Binder variants against a family 2 glycosyl transferase

A tryptophan, the largest of the side chains, sits beside a phenylalanine in a loop of the target, a family 2 glycosyl transferase from Microbacteriaceae. The same site includes a mostly hydrophobic helical stretch and several arginines.

The target sequence is: MRLHAYVLAGDPAWIAQSIGSYYGIVDRIVVSYDAGGGSWGGAPLSVDESLARMRAADPDGKMVFAPGDHSDASRPVMTVETEHRQAALDAASEGADWVVQLDTDEIVPSTEVLLAQLRETERRAAGALAFPMRNFHARTPSGAFLEHCGRFWTTQSGYPGPVVVRAGTRLTLARQAADTPVHRVDVSPRNTDPAHPFGTPVHAVIPPSDAIVHMSWVRTEAQMAEKRVVSGYAPERDWDRDLRRWRRRAAHPLGTALVAPFARNPFGRFRITRLPEFAEVEP

The starting design is an 89-residue minibinder: MTKKEEILAGMDQIHDELEAVFRKHHKDNGIDDNIPDLTDEQFMKLEEVAKKFVKRAAKDPEKRPYLDAYLFAVGLQLDKDNNLIEIDQ

Computed backbone of the complex, before any changes:
């Protein structure tokens, strides 16, 4: 089984931690970016810091840098994103059996568990590994983290797309491969992602500690401004409201943890989680 | 009933009591419980209500073990003065 990966350069936060967490299990990493320094939607986006961090994370020379034309203000951002990811996936597919597709803020705590689930994907004749992600929203003043959680403070998973896909897979929307059979892993025998229907299959269960750590909103104010530019959902989001809520939550973690579960929004529930390996780590 | 089952049931009771206090606060102030997001003012007031509930429950020896377990699940604990703090690890 030969594993390659692709990554998109544009968000420098967490690159070292993300790449470092799975670097040892892949033979090649395609680093894809817009050669003209543009975001998918056509806004200016410097990739210089991202590329510098990528090079620093590549001691064994596994990276292939792939500049391309991935910025187009005249088309929907999600269409441009999907084409960018497809081009990167196609390049990474050359000479591979499977391709890892993780964003630069997604960190693998156990490559052993990830590979075991990839072997189960292959045994089940599935073409994609849907692997659970724990979503982290903010660092607290004490250095802990606000983590999205389920009802009664259970672990809640996210699935932005399959983490590993068979080489040559067709992407349908960003990282989604809707036509590809999946091996779906969760942290519970029943689906923990409120974005998916009741009865969504769970084919295997792993401990929550082995789920991917997704540092989704764990950034400085300046870095969040950069994330706003690179997000495929940038035009659809009310960023001023969402940033105001983000600041409030980070400043008031006790209230956020105790009060938010009584709101109707299933993505508005948080618990306070310590991740000692990240306590002193700045993105 | 096992000790684990007893603690979980006690935690559920703490949760239900806190929810009841929140719902009464919202009813008394004309706030719709089904709103998906709180204003900053509504949030700050509800945080005060939650802290008062916790401090009151911390003084009840029958509730205290279940309150401690409930707070631990959220990532919180009580200091020596029964004030909420994050778990210190």
């Amino acid at each position: 089984m030969r594993l390659h990966a692709y990554v998109l350069a544009g968000d420098p936060a967490w690159i070292a931690q993300s790449i470092g967490s799975y670097y040892g299990i892949v033979d090649r990493i395609v680093v894809s970016y817009d050669a003209g320094g543009g975001s998918w939607g056509g806004a200016p986006l410097s990739v210089d810091e991202s590329l510098a961090r990528m090079r620093a994370a590549d001691p064994d020379g596994k990276m292939v840098f792939a500049p391309g034309d991935h910025s187009d203000a005249s088309r929907p951002v999600m269409t441009v994103e999907t084409e960018h990811r497809q081009a990167a996936l196609d390049a990474a597919s050359e000479g591979a059996d499977w391709v890892v597709q993780l964003d630069t803020d997604e960190i693998v705590p156990s490559t052993e568990v990830l590979l075991a689930q990839l072997r189960e994907t292959e045994r089940r004749a599935a073409g994609a590994l849907a692997f659970p992600m724990r979503n982290f929203h903010a660092r607290t003043p004490s250095g802990a983290f606000l983590e999205h959680c389920g009802r009664f403070w259970t672990t809640q998973s996210g699935y932005p797309g399959p983490v590993v896909v068979r080489a040559g897979t067709r992407l349908t929307l960003a990282r989604q491969a809707a036509d590809t059979p999946v091996h779906r892993v969760d942290v519970s025998p029943r689906n923990t992602d409120p974005a998916h229907p009741f009865g969504t299959p769970v084919h295997a269960v792993i401990p929550p500690s082995d789920a991917i750590v997704h540092m989704s909103w764990v950034r400085t104010e300046a870095q969040m401004a950069e994330k706003r530019v690179v997000s495929g959902y940038a035009p659809e989001r009310d960023w001023d409201r969402d940033l105001r809520r983000w600041r409030r939550r980070a400043a008031h973690p006790l209230g956020t943890a105790l009060v938010a579960p009584f709101a109707r929004n299933p993505f508005g529930r948080f618990r306070i989680t310590r991740l000692p390996e990240f306590a002193e780590v700045e993105p | 009933m096992t000790k684990k089952e007893e603690i979980l049931a006690g935690m559920d009771q703490i949760h239900d009591e806190l929810e009841a206090v929140f719902r009464k606060h919202h009813k008394d102030n004309g706030i719709d419980d089904n709103i998906p997001d709180l204003t900053d003012e509504q949030f700050m007031k509800l945080e005060e209500v939650a802290k008062k509930f916790v401090k009151r429950a911390a003084k009840d020896p029958e509730k205290r073990p279940y309150l401690d377990a409930y707070l631990f699940a959220v990532g919180l604990q009580l200091d020596k003065d029964n004030n909420l703090i994050e778990i210190d690890q």

All structures and binding effects here are computed, and none has been measured. Residues numbered up to 89 are the binder's, and higher numbers are the target's. Each design is made from the baseline, the best design so far, and compared with it.

Do L46F and G75V reduce the binder's affinity for the target? Yes, the predicted loss is large. Binder position 46 touches target Val259 as either leucine or phenylalanine. In a binder loop, Val75 presses against target Ile272, which glycine only grazed, but the neighboring backbone hydrogen bond from Val74 to Ile272 disappears, as does the contact of Ala50 with Leu258. A branched residue may distort a turn that suits glycine, though the mutations are not tested separately. The starting design remains the baseline.

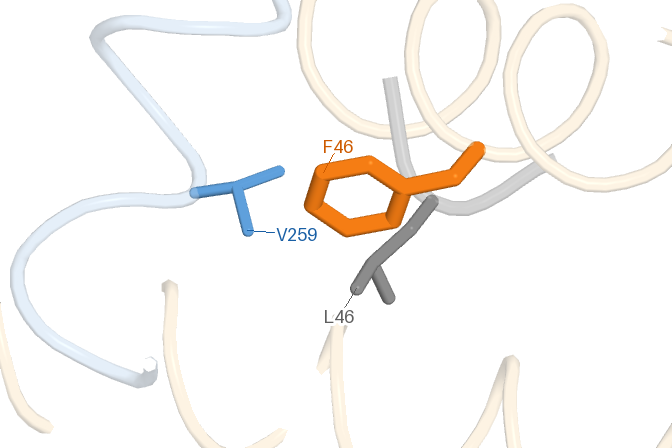
L46F beside target Val259, with the old side chain in gray, the new one in orange and target residues in blue. In every panel, a dashed line is a polar contact in that particular model; the text counts only contacts that most of the models share.

Is the F22Y and F43I variant a weaker or stronger partner for the target? Weaker, the prediction suggests. In the binder's second helix, Phe43 reaches target Arg248, His252, Gly255, Thr256 and Val259, whereas isoleucine reaches only Arg248. Tyr22 keeps the old contacts with Val259 and Phe262 and adds a hydrogen bond to the Leu258 backbone. That gain probably cannot repay the loss of the broad ring at 43, and the pair is dropped.

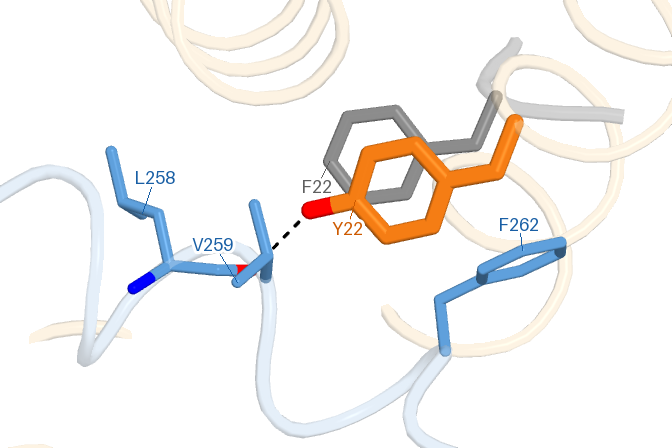
F22Y with target Leu258, Val259 and Phe262.

True or false: L46V with L84F makes the design a weaker binder? True, it is predicted to be far weaker. In the baseline, Leu46 rests against target Val259, and Leu84, in the second strand, brushes Leu254 and Leu258. The variant cannot be placed reliably on the target, so there are no new contacts to explain the result. Neither mutation is kept.

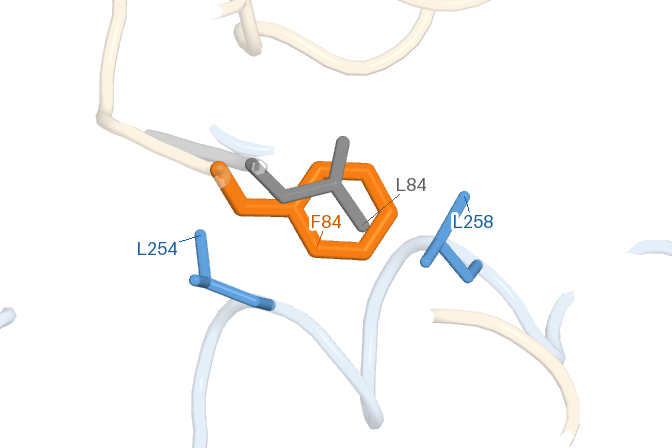
L84F with target Leu254 and Leu258.

Is V74Q with I87Y a neutral change as far as binding goes? No, it is predicted to be beneficial, and this design becomes the baseline. Like valine, Gln74 in the third helix lies against target Trp153 and Ala257 and bonds through its backbone to Ile272. Position 87 keeps its backbone hydrogen bond to Arg274. Binder Asp88 gains a salt bridge to that arginine while Gln89 leaves it, and Leu38 loses its bond to Arg248. The new charge pair may help, but the mutated residues' own contacts do not explain the gain.

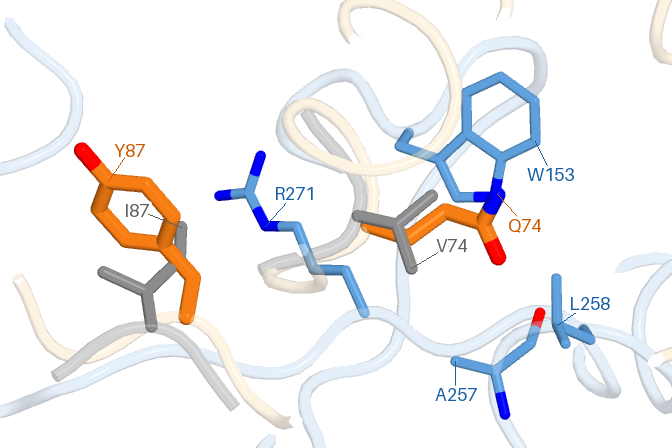
V74Q and I87Y with target Trp153, Ala257, Leu258 and Arg271.

D40M with F43D: keep or toss, binding-wise? Toss; computed binding worsens sharply. Met40 still lies along target Arg244 and Arg248 but cannot make aspartate's salt bridge to Arg248. Asp43 forms such a bridge instead, while giving up the ring's contacts with His252, Gly255, Thr256 and Val259. Binder Met44 also parts from His252. A charge pair seems a poor substitute for covering this surface.

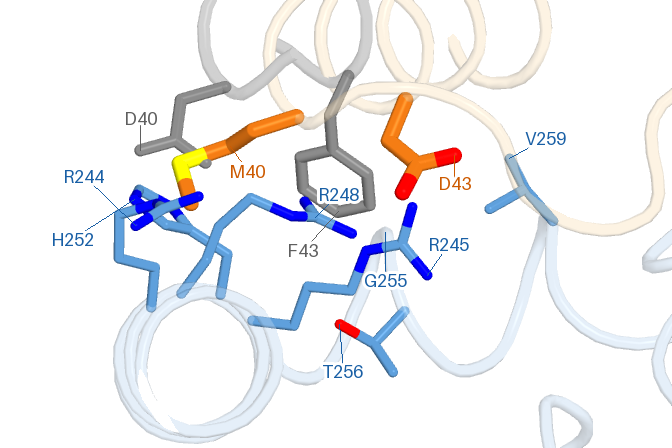
F43D and D40M with target residues including Arg244, Arg248, His252 and Val259.

Do H15E and Q74P reduce the binder's affinity? No, they leave predicted affinity about as it is, and the baseline stands. Glu15 retains histidine's contact with target Phe262 and also meets Phe152. Pro74 preserves the contacts with Trp153 and Ala257 and the backbone bond to Ile272. Proline has no amide hydrogen to donate, so that bond presumably uses its carbonyl oxygen, which every residue can offer.

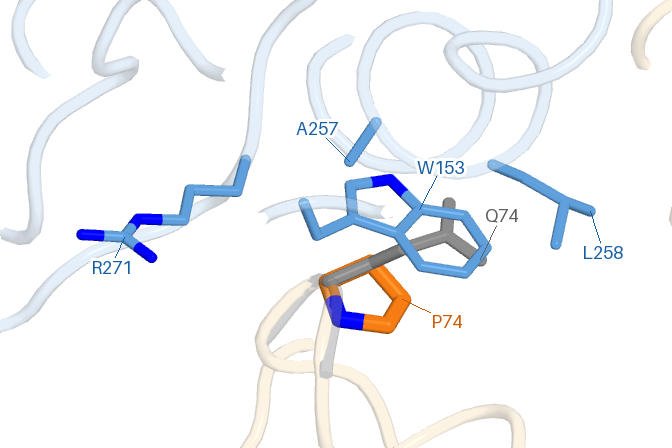
Q74P with target Trp153, Ala257, Leu258 and Arg271.

Is the F22I and D37N variant a weaker or stronger partner? Stronger, according to the prediction, and both mutations join the baseline. Ile22, in the first helix, stays on target Phe262 but lets go of Val259. Loop residue Asn37 makes a hydrogen bond to Arg245 in place of a salt bridge. Meanwhile, binder Ile35 settles against Val259 and Phe262, and Leu18 reaches Leu258. The smaller residue at 22 may give these neighbors room, although either mutation could be responsible.

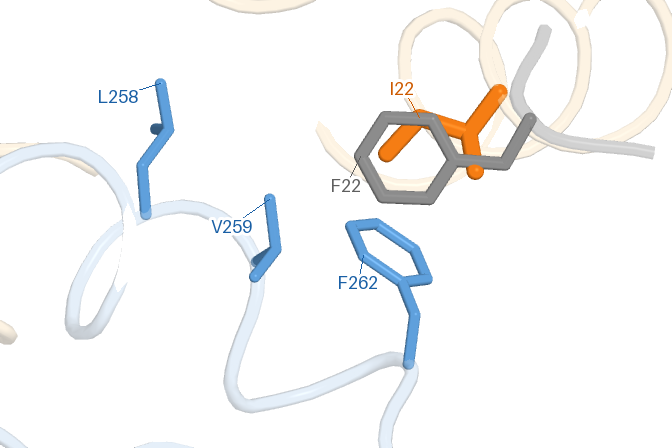
F22I with target Leu258, Val259 and Phe262.

True or false: D33Q with E86W weakens binding? True, and by a large predicted margin. Position 33 is at the fringe of the interface before and after. In the second strand, Glu86 forms hydrogen bonds with target Thr140 and Ser142, while tryptophan keeps only the Ser142 bond and leans on Pro253, Leu254 and Ile272. The added hydrophobic contact apparently does not replace the carboxylate's fit to the hydroxyl-bearing residues. The pair is discarded.

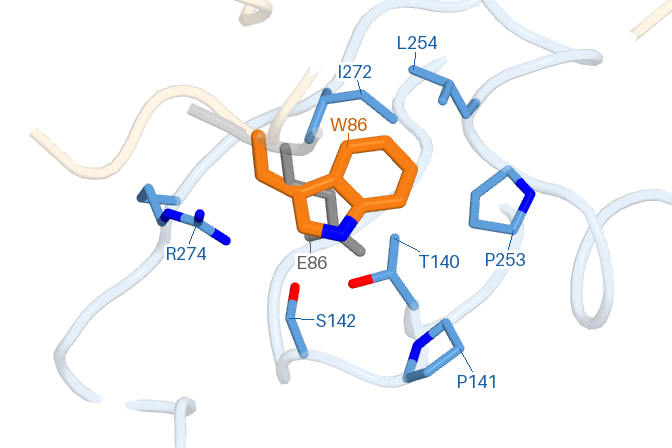
E86W with target residues including Thr140, Ser142, Pro253, Leu254 and Ile272.

Is I35Y with L71K neutral for binding? No, it is computed to be highly detrimental and is not kept. Ile35 lies against target Val259 and Phe262 and bonds through its backbone to Arg248; tyrosine loses all this and merely skims Ala263. Binder Asn37 also loses its bond to Arg245. Position 71 hardly reaches Leu258 in either form, so any harm from lysine might come from placing a charge within the binder's own fold.

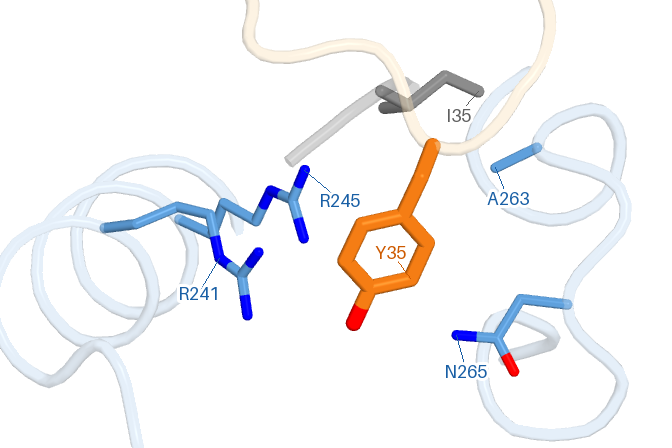
I35Y, with the old binder laid onto the new pose, near target Arg241, Arg245, Ala263 and Asn265.

M44T with Y70M: keep or toss? Toss; modelled binding worsens. Met44 rests on target His252, which the shorter threonine scarcely reaches. Met70 still meets Trp153, but without tyrosine's aromatic ring. Lost reach, lost ring contact or threonine's weaker preference for helices could each contribute.

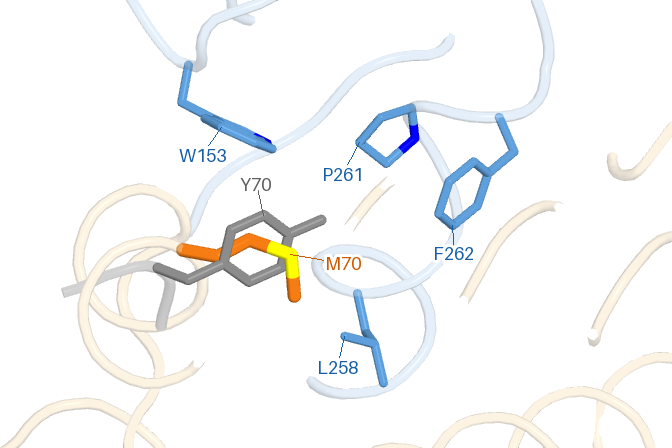
Y70M with target Trp153, Leu258, Pro261 and Phe262.

Do L18G and E19D reduce affinity for the target? Yes, they are predicted to reduce it, so the baseline holds. Leu18 lies against target Leu258 and Phe262, whereas glycine leaves only a faint contact with Phe262. Asp19 touches Phe262 as glutamate did. Glycine is the likelier cause, since it removes hydrophobic surface and tends to loosen a helix, but aspartate is also a poorer helix former than glutamate.

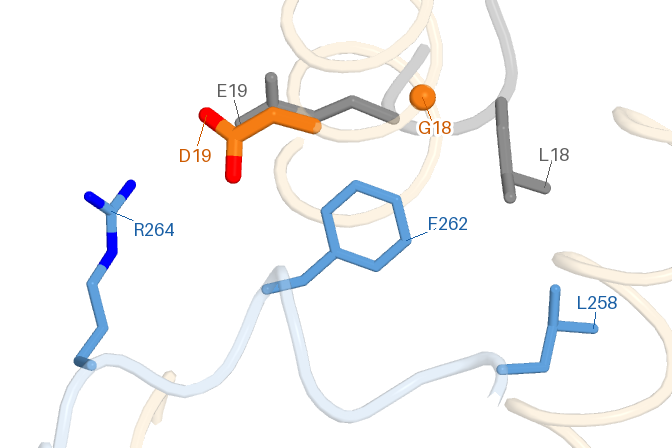
L18G and E19D with target Leu258, Phe262 and Arg264.

Is the I35D and E47F variant a weaker or stronger partner? Apparently neither, as computed, and it is not carried forward. Asp35 has no lasting contact with the target, and nearby Pro36 and Asn37 release Arg245. Phe47 trades glutamate's hydrogen bonds to His252 and the Gly255 backbone for nonpolar contact across Leu254, Gly255 and Leu258. A gain on that hydrophobic surface may offset a loss in the binder's loop.

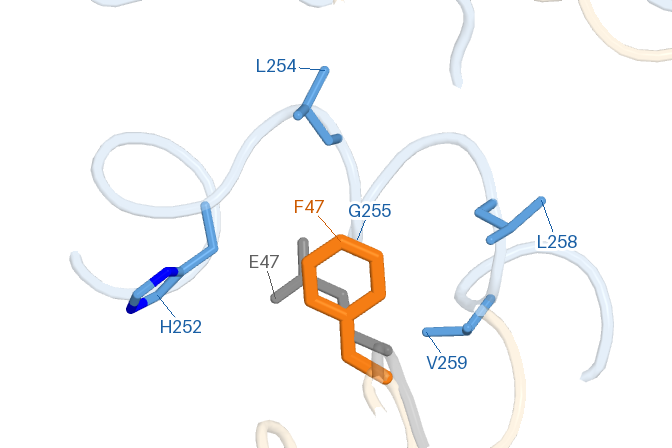
E47F with target His252, Leu254, Gly255, Leu258 and Val259.

True or false: E19Q with F43E gives a weaker binder? True, expected binding falls steeply, and both are dropped. Gln19 maintains the contact with target Phe262. Glu43 makes salt bridges to Arg248 and Arg249 but abandons His252, Gly255 and Val259, and binder Leu18 and Ile35 lose hydrophobic contacts too. Designs with isoleucine, aspartate or glutamate at 43 all fare worse, which points to a need for the ring, though each carries a second mutation.

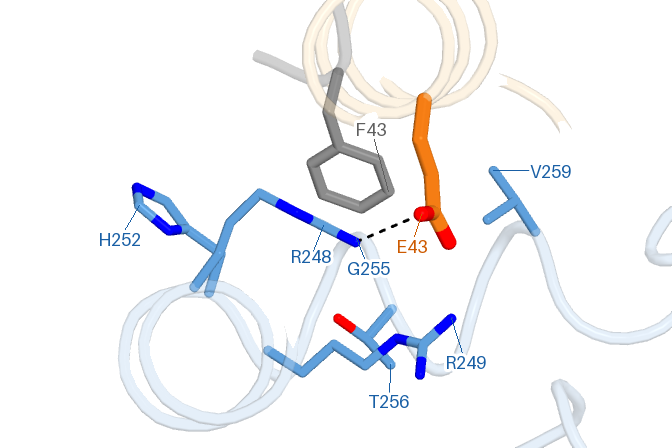
F43E with target residues including Arg248, Arg249, His252 and Val259.

Is G75W with L84W a neutral change? No, it is predicted to be very damaging, and the baseline stays. Trp75 presses on target Ile272, and Trp84 on Leu254 and Leu258, where the old residues made only glancing contact. Yet binder Val54 loses Leu258, and the backbone bond between position 74 and Ile272 breaks, as it does in the G75V design. That repetition suggests that bulk at 75 pushes the backbones out of alignment.

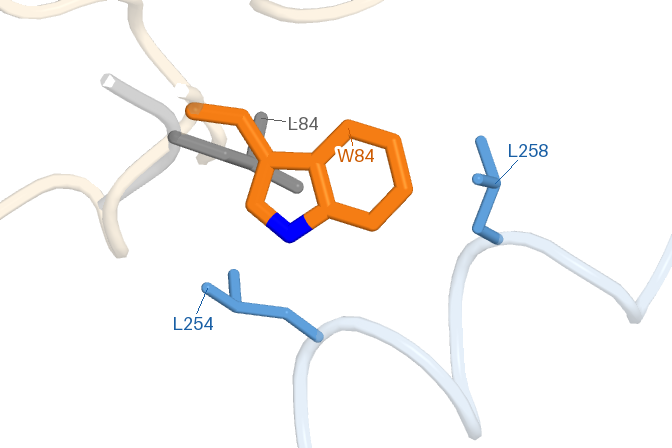
L84W with target Leu254 and Leu258.

E19D with L71R: keep or toss, as far as binding goes? Toss; predicted binding is far worse. Asp19 still touches target Phe262, Arg71 loses leucine's marginal contact with Leu258, and binder Pro36 slips off Arg245. These small shifts do not explain so large a drop. Both designs with a positive charge at 71 do very poorly, hinting that leucine supports the fold, but E19D also appears only in designs that lose ground.

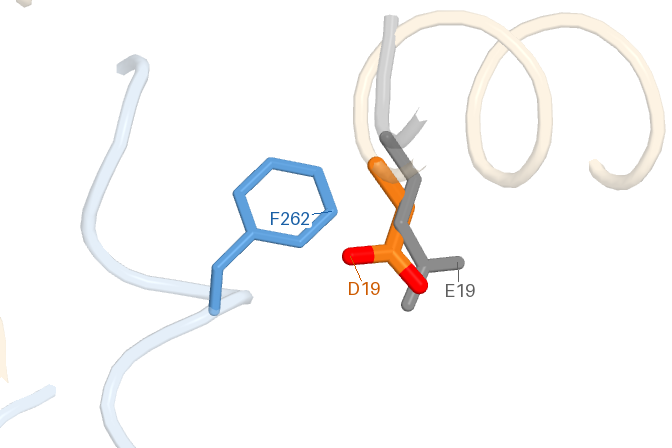
E19D with target Phe262.

Do D12Q and Y87A reduce the binder's affinity? No, they raise its predicted affinity, giving a new baseline. Asp12 has no stable target contact, while the longer, uncharged Gln12 reaches Phe152. Ala87 keeps the backbone hydrogen bond to Arg274, and binder Asp88 adds its own. Isoleucine, tyrosine and alanine all support that bond at 87, so a large side chain seems unnecessary there. The gain could come from either mutation.

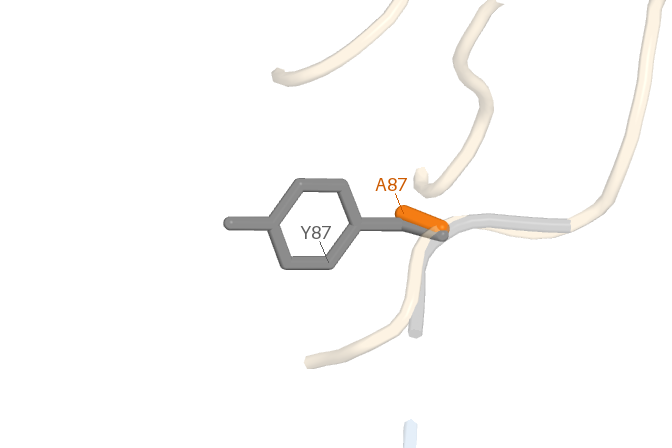
Y87A, with no target residue close enough to be drawn.

Is the I35D and Q74K variant a weaker or stronger partner? Weaker, it appears from the modelling, so it is set aside. Asp35 gains a salt bridge to target Arg245 but gives up Val259, Phe262 and the backbone bond to Arg248, while Pro36 and Asn37 again release Arg245. Lys74 keeps the Ile272 bond and adds one to the Ala257 backbone, but leaves Trp153. Without Phe47, the loop's losses may go uncompensated, or lysine may carry a cost of its own.

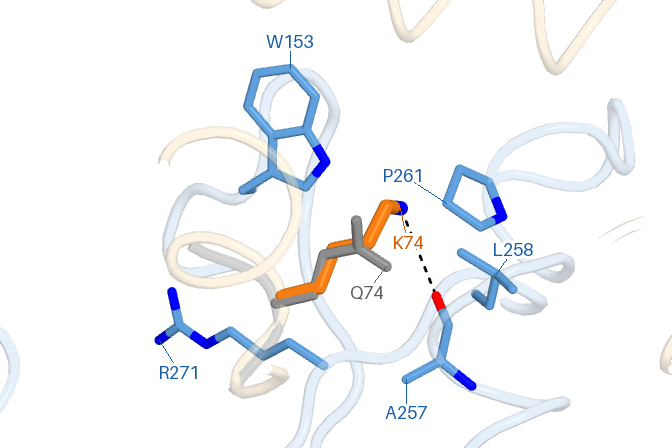
Q74K with target residues including Trp153, Ala257 and Leu258.

The best design overall carries D12Q, F22I, D37N, V74Q and I87A relative to the start, and is predicted to bind far better. Its sequence is: MTKKEEILAGMQQIHDELEAVIRKHHKDNGIDDNIPNLTDEQFMKLEEVAKKFVKRAAKDPEKRPYLDAYLFAQGLQLDKDNNLIEADQ

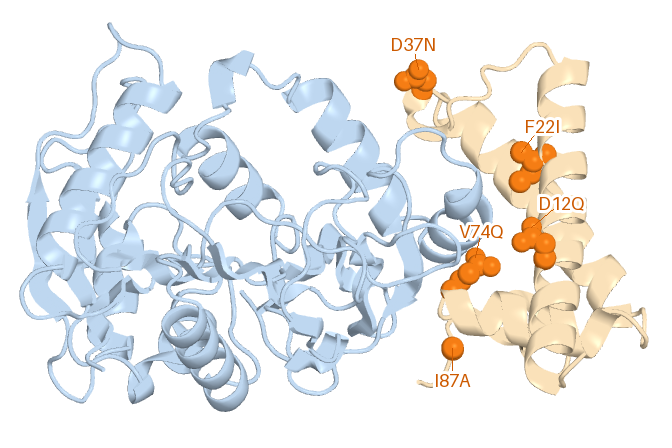
The whole final complex, with the target in pale blue, the binder in pale orange and the side chains that differ from the start as orange spheres.

The predictions favor a binder that covers the target's hydrophobic stretch from Leu254 to Phe262, although paired mutations make each single-position preference an inference. The best-supported choice is an aromatic ring at binder position 43, spanning target Arg248, His252, Gly255 and Val259. Aliphatic side chains at 18, 22, 35, 46 and 76 extend that cover, with Met44 reaching His252. Binder Gln12, His15, Tyr70 and Gln74 meet the target's aromatic pair, Phe152 and Trp153.

Around this core, the predictions favor hydrogen bonds: binder Glu86 with target Thr140 and Ser142, Asn37 with Arg245, and the binder's backbone at 74 with Ile272 and at 87 and 88 with Arg274. They favor keeping glycine at 75 and leucine at 71 and 84. They count against trading the ring at 43 for a salt bridge, stripping the side chain from 18, placing a positive charge at 71, or adding bulk at 75, 84 or 86, even where that bulk makes new contacts.